The target is a thioredoxin-like fold domain-containing protein from an unclassified member of Candidatus Omnitrophota; the sequence shown may be a single domain of it.

Target sequence: MPIKTVEMICLPCNKCEGVEVKVREMIRNIEMINRIKILFEFKHTKTLQDITRYSLNPSQTPAILINGNVECAGKVDFILFKRRLEAIQKSC

Starting binder, an 87-residue miniprotein: SPEVERLLEELSRLWNRVLEEFGGDHEKAAAVLAAIESNPNYEYLDYAELPGPDLPITKEQFRAILRFWRLWRRAVRAIREEEAAAA

In silico complex, binder last:
Amino acid sequence: MPIKTVEMICLPCNKCEGVEVKVREMIRNIEMINRIKILFEFKHTKTLQDITRYSLNPSQTPAILINGNVECAGKVDFILFKRRLEAIQKSC
Amino acid sequence: SPEVERLLEELSRLWNRVLEEFGGDHEKAAAVLAAIESNPNYEYLDYAELPGPDLPITKEQFRAILRFWRLWRRAVRAIREEEAAAA
Repeated sequence: MPIKTVEMICLPCNKCEGVEVKVREMIRNIEMINRIKILFEFKHTKTLQDITRYSLNPSQTPAILINGNVECAGKVDFILFKRRLEAIQKSC
Repeated sequence: SPEVERLLEELSRLWNRVLEEFGGDHEKAAAVLAAIESNPNYEYLDYAELPGPDLPITKEQFRAILRFWRLWRRAVRAIREEEAAAA
């Protein structure tokens, strides 16, 4: 399945703006290289109640979902995240 | 479901209590939660058995995190049981 969506989820008390900027830049690069469109959503108004429905807790934010699947939770490793995006795109 | 909604409301109150005990330090509270999460025997730990000397916390901080963690697990289980029943 090609990359269709990427969601980044943060609690209001997280400081996620720096992470959001880097993730958006990486998505844009993938879009340009592969000539695709990816819907990116940054959800920074989510509540603890909202993230619990994803089986996530505060130790696991910021969280990044690719095509609805949790791929990063808590500490974001940008090298690993980039490799994961490339692997999903290559397998389509 | 009313049961899941009550659990989620209580979770929010417990996390606010955690943050209060940690003086608003979300990152430290989240790190302690992660350390407890990674310990398979966390329910039986005495305060003195917490992970590492690099994460010193008060008994009140530990109790608040543990109450939150236990309720979080219960809430996740309730949500998953509802999803399974609806399938």

Every structure, contact and outcome described here is computed by a model; none has been measured in an experiment.

### Mutant 1: p.Glu5Leu and p.Leu33Ser

The starting binder is the first working design, the name used throughout for the best design so far. Two of its contact residues change. Glu5, on helix 1, forms a salt bridge with the target's Arg53. Leu33, on helix 2, packs against the target's Asn57 and Ser59. The first substitution removes a charge, and the second replaces a greasy side chain with a small polar one.

Predicted binding is greatly reduced, and the working design stays as it was. The model no longer finds a confident placement for the binder, so no new contacts can be read. Loss of the charge pair and loss of nonpolar surface are both plausible causes, but the pair of substitutions does not separate them.

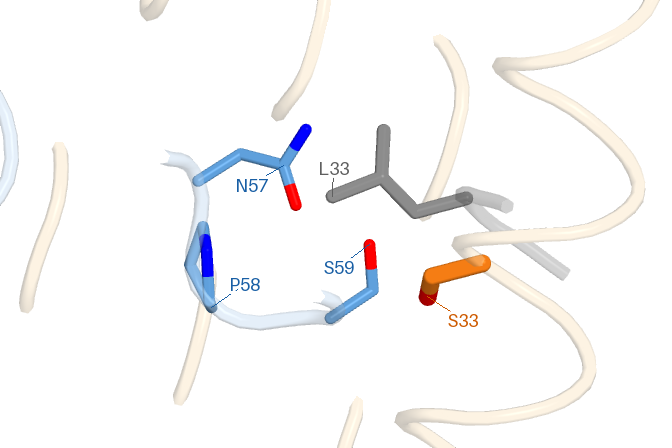
Close-up of p.Leu33Ser, with the old side chain in gray, the new one in orange and the target's Asn57, Pro58 and Ser59 in blue. Each close-up shows one of several predicted models, with close polar atoms joined by dashes; the discussion ignores those that don't recur across predictions.

### Mutant 2: p.Glu27Asp, p.Lys59Glu and p.Arg80Lys

Glu27 on helix 2 and Lys59 on helix 3 have no steady contact with the target. Arg80, also on helix 3, hydrogen-bonds to the target's Ser55. Its substitution keeps the positive charge but changes the group that carries it.

Predicted binding is essentially unchanged, and the working design is kept. Lys80 only grazes Ser55, while Asp27 and Glu59 remain clear of the target. The likely inference is that the Arg80 hydrogen bond contributes modestly, since weakening it costs little here.

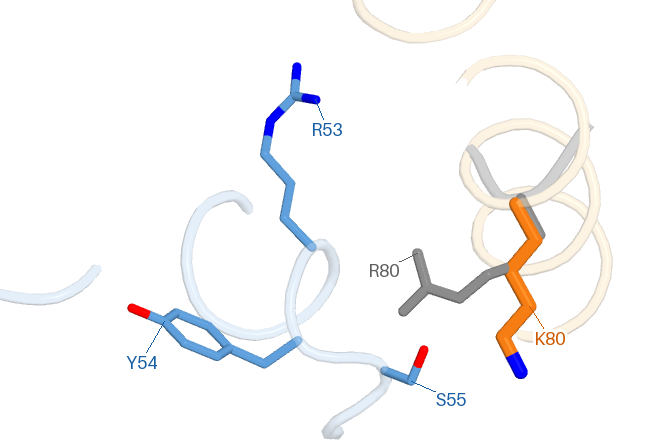
Close-up of p.Arg80Lys beside the target's Arg53, Tyr54 and Ser55.

### Mutant 3: p.Ala34Gly, p.Val76Tyr and p.Ile79Lys

Ala34 on helix 2 lightly touches the target's Ser59. On helix 3, Val76 packs against Ser55, and Ile79 packs against Thr52 and Arg53. The substitutions trim the first side chain, enlarge the second and give the third a positive charge.

The predicted effect is strongly negative, so none of the three is carried forward. The binder loses its confident placement. Lys79 would put a positive charge where Ile79 met the target's own positive Arg53, which may well be unfavorable, though the bulk of Tyr76 could matter just as much.

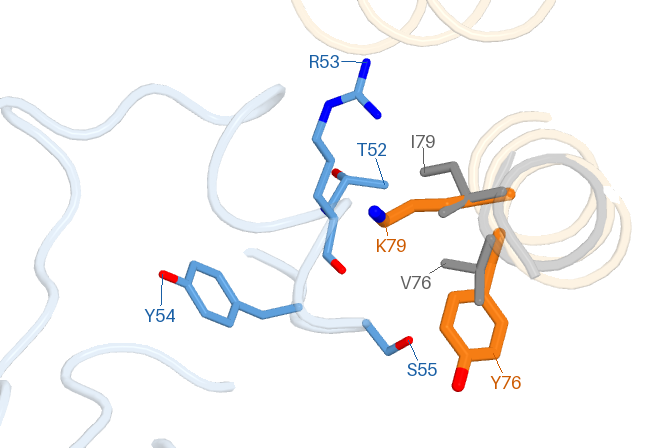
Close-up of p.Ile79Lys and p.Val76Tyr, laid onto the earlier design's pose, with the target's Thr52, Arg53, Tyr54 and Ser55.

### Mutant 4: p.Trp72Leu

This single substitution falls in the middle of helix 3. Trp72 packs against the target's Thr52, Ser55, Leu56 and Asn57, and its side chain also hydrogen-bonds to the backbone of Leu56. Leucine is nonpolar too, but smaller, and its side chain cannot form hydrogen bonds.

By the score, the mutant is far inferior to the working design, which remains in place. No confident pose survives. Because nothing else changes, the predicted loss belongs to this position. Leucine probably cannot replace both the broad aromatic surface and the hydrogen bond.

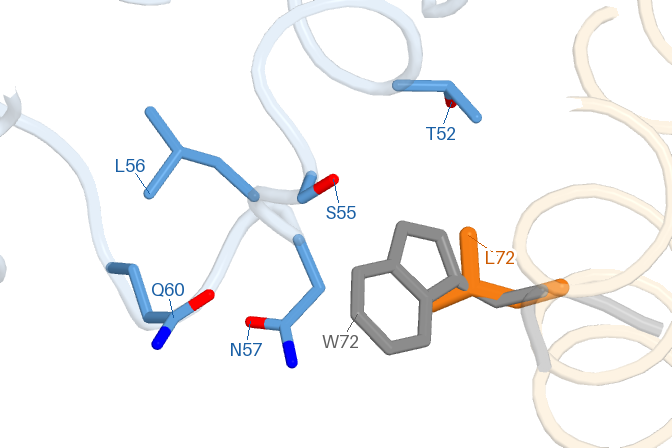
Close-up of p.Trp72Leu with the target's Thr52, Ser55, Leu56, Asn57 and Gln60.

### Mutant 5: p.Glu5Asp and p.Leu33Lys

Both positions from the first mutant change again. Asp5 keeps the negative charge that pairs with the target's Arg53, but on a shorter side chain. Lys33 puts a long, charged side chain where Leu33 packs against Asn57 and Ser59.

Again predicted binding drops sharply, and the working design stands. The model cannot place this binder with confidence either. A charge at a position that makes nonpolar contact is a reasonable suspect, but the shorter acid at position 5 is not excluded.

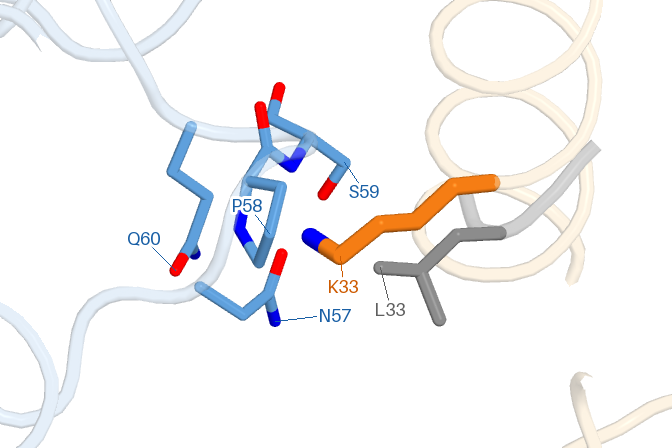
Close-up of p.Leu33Lys, laid onto the earlier design's pose, with the target's Asn57, Pro58, Ser59 and Gln60.

### Mutant 6: p.Asn39Gly

Asn39 lies in the loop after helix 2 and has no steady contact with the target. Glycine removes its side chain altogether and gives the backbone more freedom.

Predicted binding is improved, and p.Asn39Gly becomes part of the working design. Gly39 itself still touches nothing on the target. Elsewhere, Ser12 now hydrogen-bonds to the backbone of Leu48 and Ala30 packs against Ser59, while Glu37 loses its hydrogen bond to Ser59 and Trp72 its packing on Thr52. A more flexible loop may let the helices settle differently, but the contacts do not prove it.

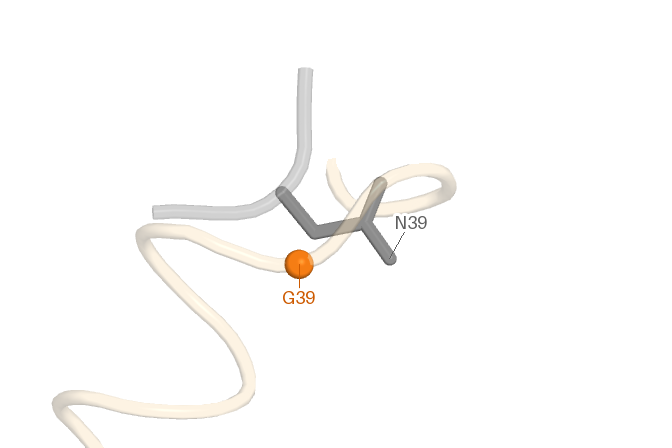
Close-up of p.Asn39Gly, where no target residue is close enough to be drawn.

### Mutant 7: p.Gly24Phe, p.Ala30Tyr and p.Ala75Asn

Gly24, in the loop before helix 2, has no steady contact. Ala30 on helix 2 packs against the target's Ser59, and Ala75 on helix 3 brushes Thr52. All three side chains become larger, two of them aromatic.

The mutant is far inferior by the score, and the working design is retained. Its predicted placement is not confident. Tyrosine may be too bulky where the small Ala30 sits against the target, yet the other two substitutions could also contribute.

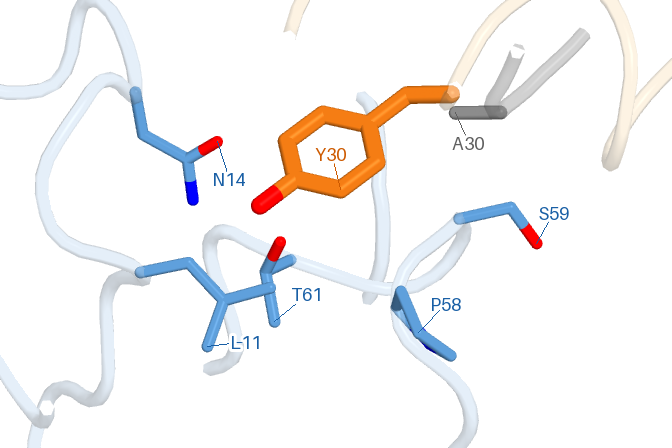
Close-up of p.Ala30Tyr with the target's Leu11, Asn14, Pro58, Ser59 and Thr61.

### Mutant 8: p.Ser12Gln and p.Glu37His

Ser12, on helix 1, hydrogen-bonds to the backbone of the target's Leu48. Glu37, in the loop after helix 2, hydrogen-bonds to Asn57. Glutamine is longer than serine but still polar; histidine replaces an acid with an aromatic ring.

The predicted effect is positive, and both substitutions join the working design. Gln12 hydrogen-bonds to the backbone of Lys46 as well as Leu48 and packs against Thr47, whereas His37 hardly meets Asn57. Nearby, Leu33 exchanges Ser59 for Pro58, and Trp69 gains packing on Asn57. The longer reach of Gln12 is the likelier source of the gain, though the two substitutions are not tested apart.

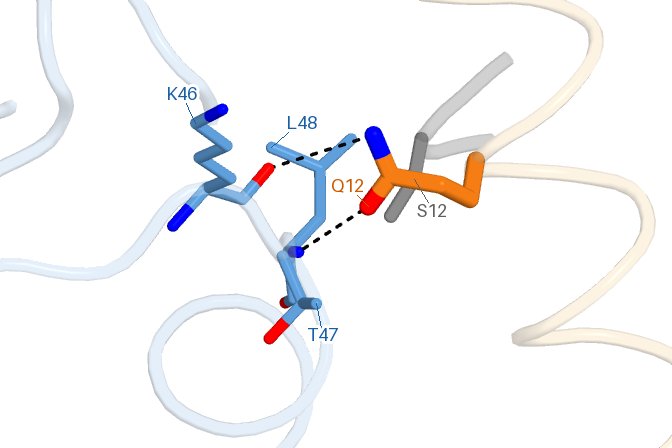
Close-up of p.Ser12Gln with the target's Lys46, Thr47 and Leu48.

### Mutant 9: p.Pro51Asp

Pro51 sits in the long loop between helices 2 and 3, without steady contact with the target. The substitution exchanges a rigid residue for a flexible, negatively charged one.

Predicted binding is unchanged, and the working design continues without it. Asp51 is likewise out of contact, which is probably why the charge makes no visible difference.

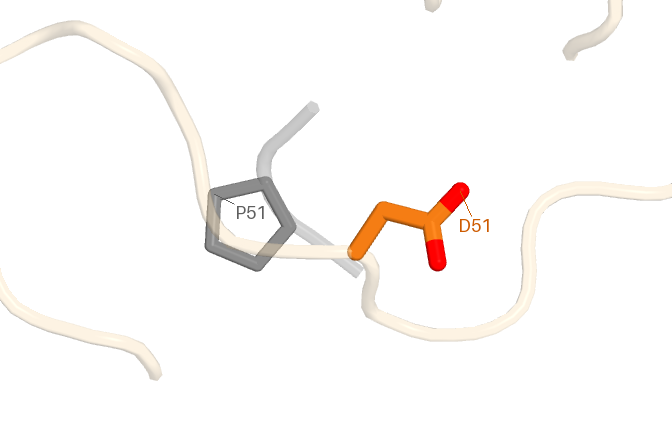
Close-up of p.Pro51Asp, where no target residue is close enough to be drawn.

### Mutant 10: p.Ala30Phe, p.Phe68Met and p.Arg80Leu

All three positions face the target. Ala30 packs against Ser59, Phe68 on helix 3 packs against Leu48 and Pro58, and Arg80 hydrogen-bonds to Ser55. The substitutions add a ring, remove a ring and remove a charge, respectively.

Predicted binding is much reduced, and the working design does not change. The model gives no trustworthy pose. Phe30 adds bulk at a close contact, Met68 gives up aromatic surface, and Leu80 cannot hydrogen-bond through its side chain; any of these may be responsible.

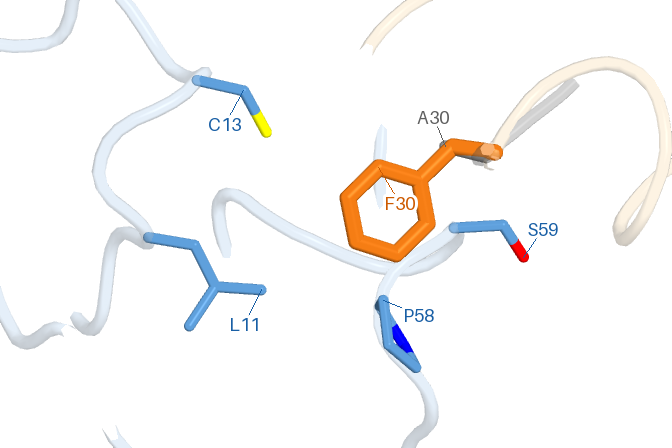
Close-up of p.Ala30Phe, laid onto the earlier design's pose, with the target's Leu11, Cys13, Pro58 and Ser59.

### Mutant 11: p.Ala34Gly and p.Trp69Tyr

Ala34 lightly touches the target's Ser59, and Trp69 on helix 3 packs against Asn57. Both substitutions make the side chain smaller, although position 69 stays aromatic.

This mutant scores level with the working design, which is kept. Gly34 still makes slight contact with Ser59, Tyr69 now only skims Asn57, and Leu33 regains packing on Ser59. That regained contact may offset the weaker one at position 69.

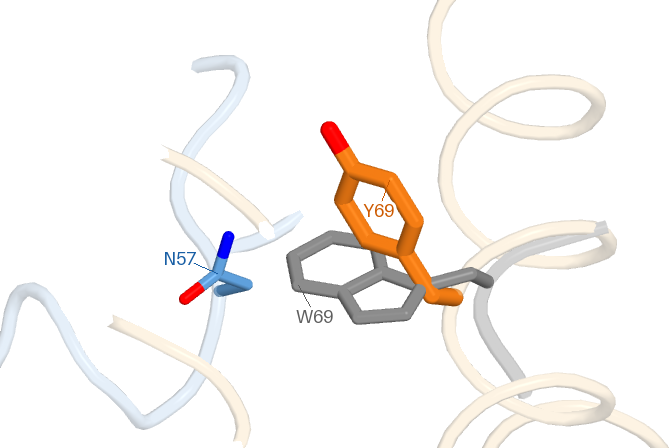
Close-up of p.Trp69Tyr with the target's Asn57.

### Mutant 12: p.Glu5Arg, p.Ala34Leu and p.Arg80Asn

In the current working design, Glu5 no longer has a steady contact with the target. Ala34 still lightly touches Ser59, and Arg80 hydrogen-bonds to Ser55. The substitutions reverse a charge, enlarge a small side chain and shorten a long one.

The predicted effect is strongly negative, and nothing is carried forward. No confident pose emerges. Leucine at position 34 may crowd a place where alanine only just meets the target, but the three substitutions cannot be told apart.

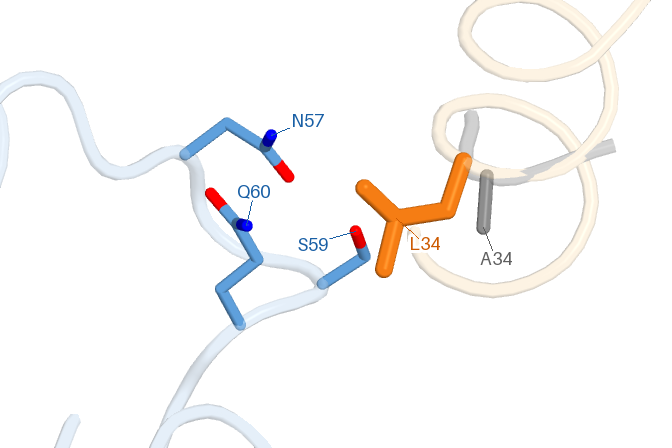
Close-up of p.Ala34Leu, laid onto the earlier design's pose, with the target's Asn57, Ser59 and Gln60.

### Mutant 13: p.Leu33Arg

Leu33 changes alone this time. In the working design it packs against the target's Asn57 and Pro58. Arginine is longer and positively charged.

Predicted binding falls by a large margin, and Leu33 stays. The binder has no confident placement, and here the loss can be assigned to one position. The likely reason is that a charged side chain is a poor substitute for a nonpolar one packed against Pro58.

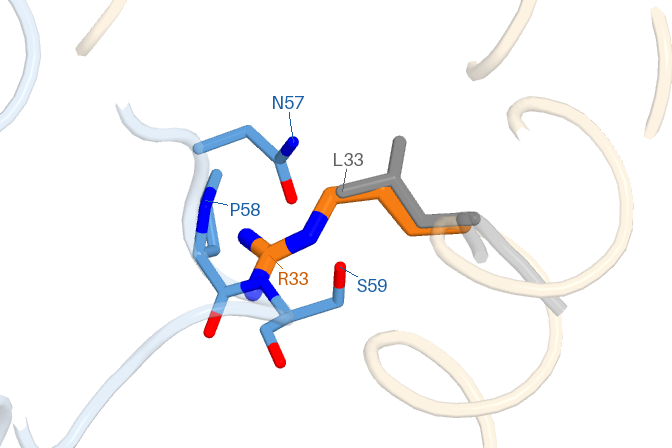
Close-up of p.Leu33Arg, laid onto the earlier design's pose, with the target's Asn57, Pro58 and Ser59.

### Mutant 14: p.Glu5Pro, p.His26Phe and p.Asp46Thr

Glu5, near the start of helix 1, and Asp46, in the long loop, have no steady contact with the target. His26, at the start of helix 2, packs against Cys13. Phenylalanine keeps a ring there but is fully nonpolar.

The mutant is superior by the score, and all three substitutions enter the working design. Phe26 packs against Leu11, Cys13, Asn14 and Pro58, a much wider contact than His26 made. Pro5 and Thr46 remain out of contact, while Glu82 on helix 3 gains a salt bridge with Arg53. The nonpolar ring probably suits the Leu11 and Pro58 surface, but the predicted gain belongs to the set.

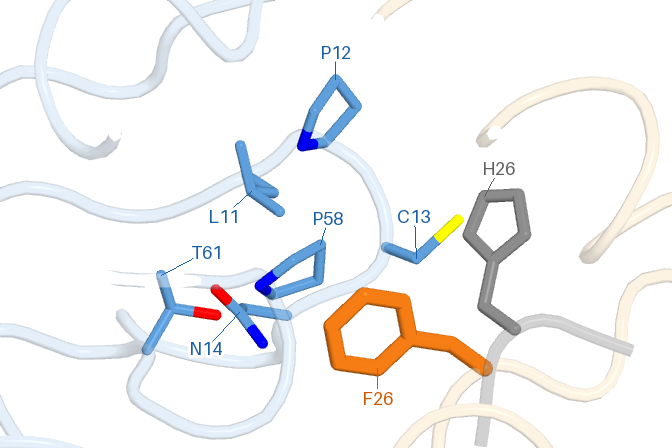
Close-up of p.His26Phe with the target's Leu11, Pro12, Cys13, Asn14, Pro58 and Thr61.

### Mutant 15: p.Leu8Gln and p.Phe68Trp

Leu8 on helix 1 packs against the target's Gln49 and Thr52, and Phe68 packs against Leu48 and Pro58. One substitution brings in polarity; the other, a larger aromatic ring.

Predicted binding is reduced, and the working design is left alone. Gln8 keeps both of its contacts, and Trp68 even adds Asn57. However, Leu11 loses Leu48 and Thr52, and Gln12 loses its packing on Thr47, while Leu33 gains Ser59. The larger ring may disturb helix 1's fit, so a local gain need not help the whole interface.

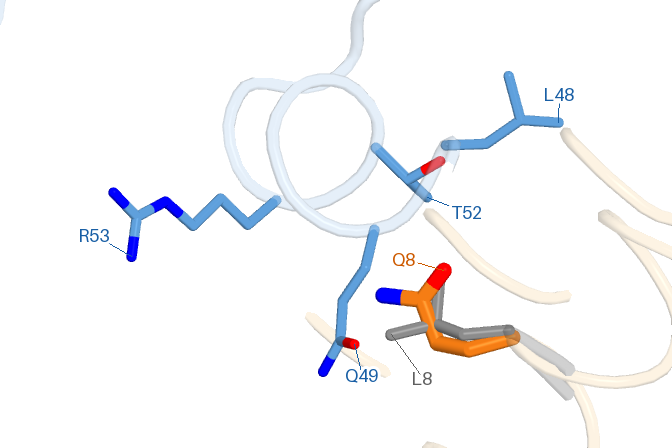
Close-up of p.Leu8Gln with the target's Leu48, Gln49, Thr52 and Arg53.

### Mutant 16: p.Glu43Leu

Glu43 belongs to the loop after helix 2 and has no steady contact with the target. The substitution swaps its charge for a nonpolar side chain.

No real change in predicted binding follows, and the working design keeps Glu43. Leu43 also stays off the target. Leu33 gains packing on Ser59 as Trp69 loses Asn57, a small exchange that may balance out.

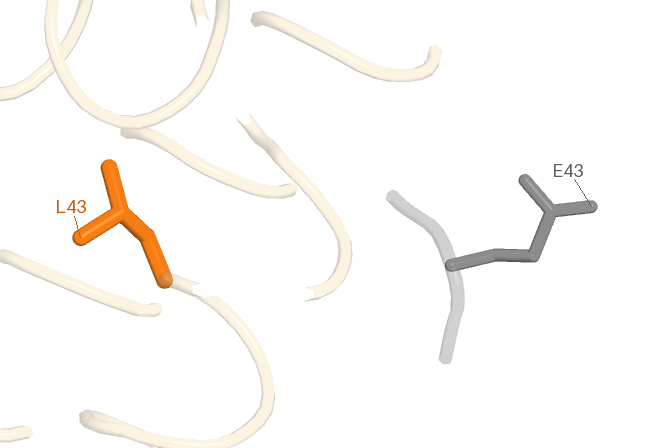
Close-up of p.Glu43Leu, with the old binder laid onto the new pose and no target residue close enough to be drawn.

### Mutant 17: p.Tyr42Pro and p.Lys59Arg

Tyr42 is in the same loop, and Lys59 is near the start of helix 3. Neither has a steady contact with the target. Proline removes an aromatic side chain and stiffens the backbone, while arginine preserves the positive charge.

The mutant and the working design are predicted to bind about equally well, so the latter is kept. Both new residues remain clear of the target, and Leu33 again gains Ser59 while Trp69 loses Asn57. With no direct contact at stake, a neutral result is unsurprising.

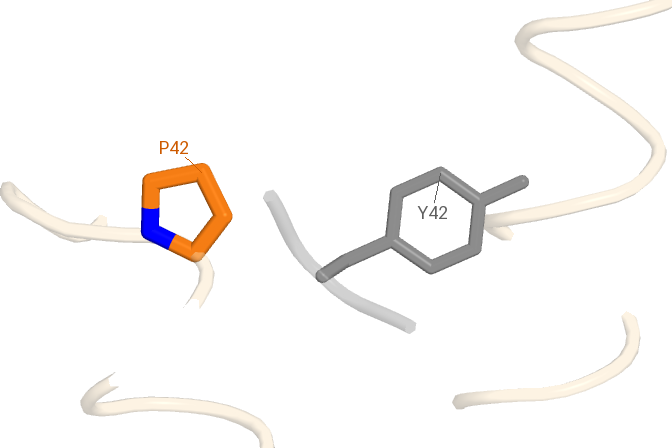
Close-up of p.Tyr42Pro, where no target residue is close enough to be drawn.

### Mutant 18: p.Leu33Trp, p.Ala75Asp and p.Ile79Val

Leu33 packs against the target's Asn57 and Pro58, Ala75 brushes Thr52, and Ile79 packs against Thr52 and Arg53. The substitutions install a large ring, add a negative charge and slightly shorten a nonpolar side chain.

Predicted binding is far lower, and the working design is unaltered. The model finds no confident pose. Trp33 remains nonpolar but may be too large for the space leucine fills; Asp75 and Val79 leave the cause open.

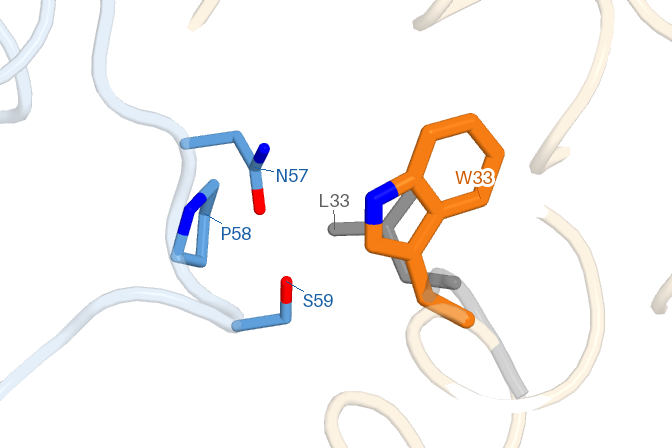
Close-up of p.Leu33Trp, laid onto the earlier design's pose, with the target's Asn57, Pro58 and Ser59.

### The final design and what this target wants

The overall best is mutant 14, which is predicted to be far superior to the starting binder, with a confidently modelled interface. It carries p.Glu5Pro, p.Ser12Gln, p.His26Phe, p.Glu37His, p.Asn39Gly and p.Asp46Thr.

Final binder sequence: SPEVPRLLEELQRLWNRVLEEFGGDFEKAAAVLAAIHSGPNYEYLTYAELPGPDLPITKEQFRAILRFWRLWRRAVRAIREEEAAAA

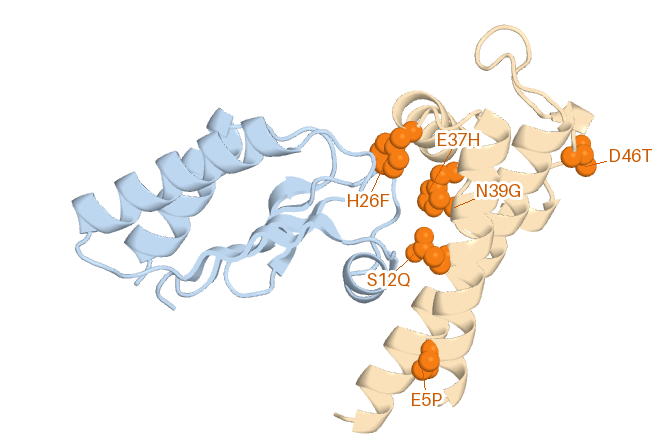
The whole final complex, with the target in pale blue, the binder in pale orange and the side chains that differ from the start as orange spheres.

The predictions favor a binder that lays three helices over the target's Leu48 to Ser59 stretch and reaches Leu11, Cys13 and Asn14. The firmest lessons come from positions 72 and 33, each tested alone. Position 72 wants tryptophan, which combines a broad ring with a hydrogen bond to the backbone of Leu56. Position 33 wants leucine: arginine alone is predicted to be very costly, and serine, lysine and tryptophan all appear in mutants that fare badly.

Other preferences are less certain because substitutions came together. Phenylalanine looks well suited to position 26, where it covers Leu11 and Pro58, and to position 68, against Leu48 and Pro58. Glutamine at position 12 offers polar reach toward Lys46, Thr47 and Leu48. Small residues seem prudent at positions 30 and 34, and nonpolar ones at 8, 11, 76 and 79. At position 80, arginine hydrogen-bonds to Ser55, but lysine is tolerated in the one mutant that carries it. An acid at position 82 can pair with Arg53.

What to avoid, then, is charge in the nonpolar contacts, extra bulk where helix 2 lies close to the target, and any trimming of Trp72. Loop positions away from the target mostly tolerate change, yet p.Asn39Gly, tested alone, shows that a residue without contact can still improve the prediction.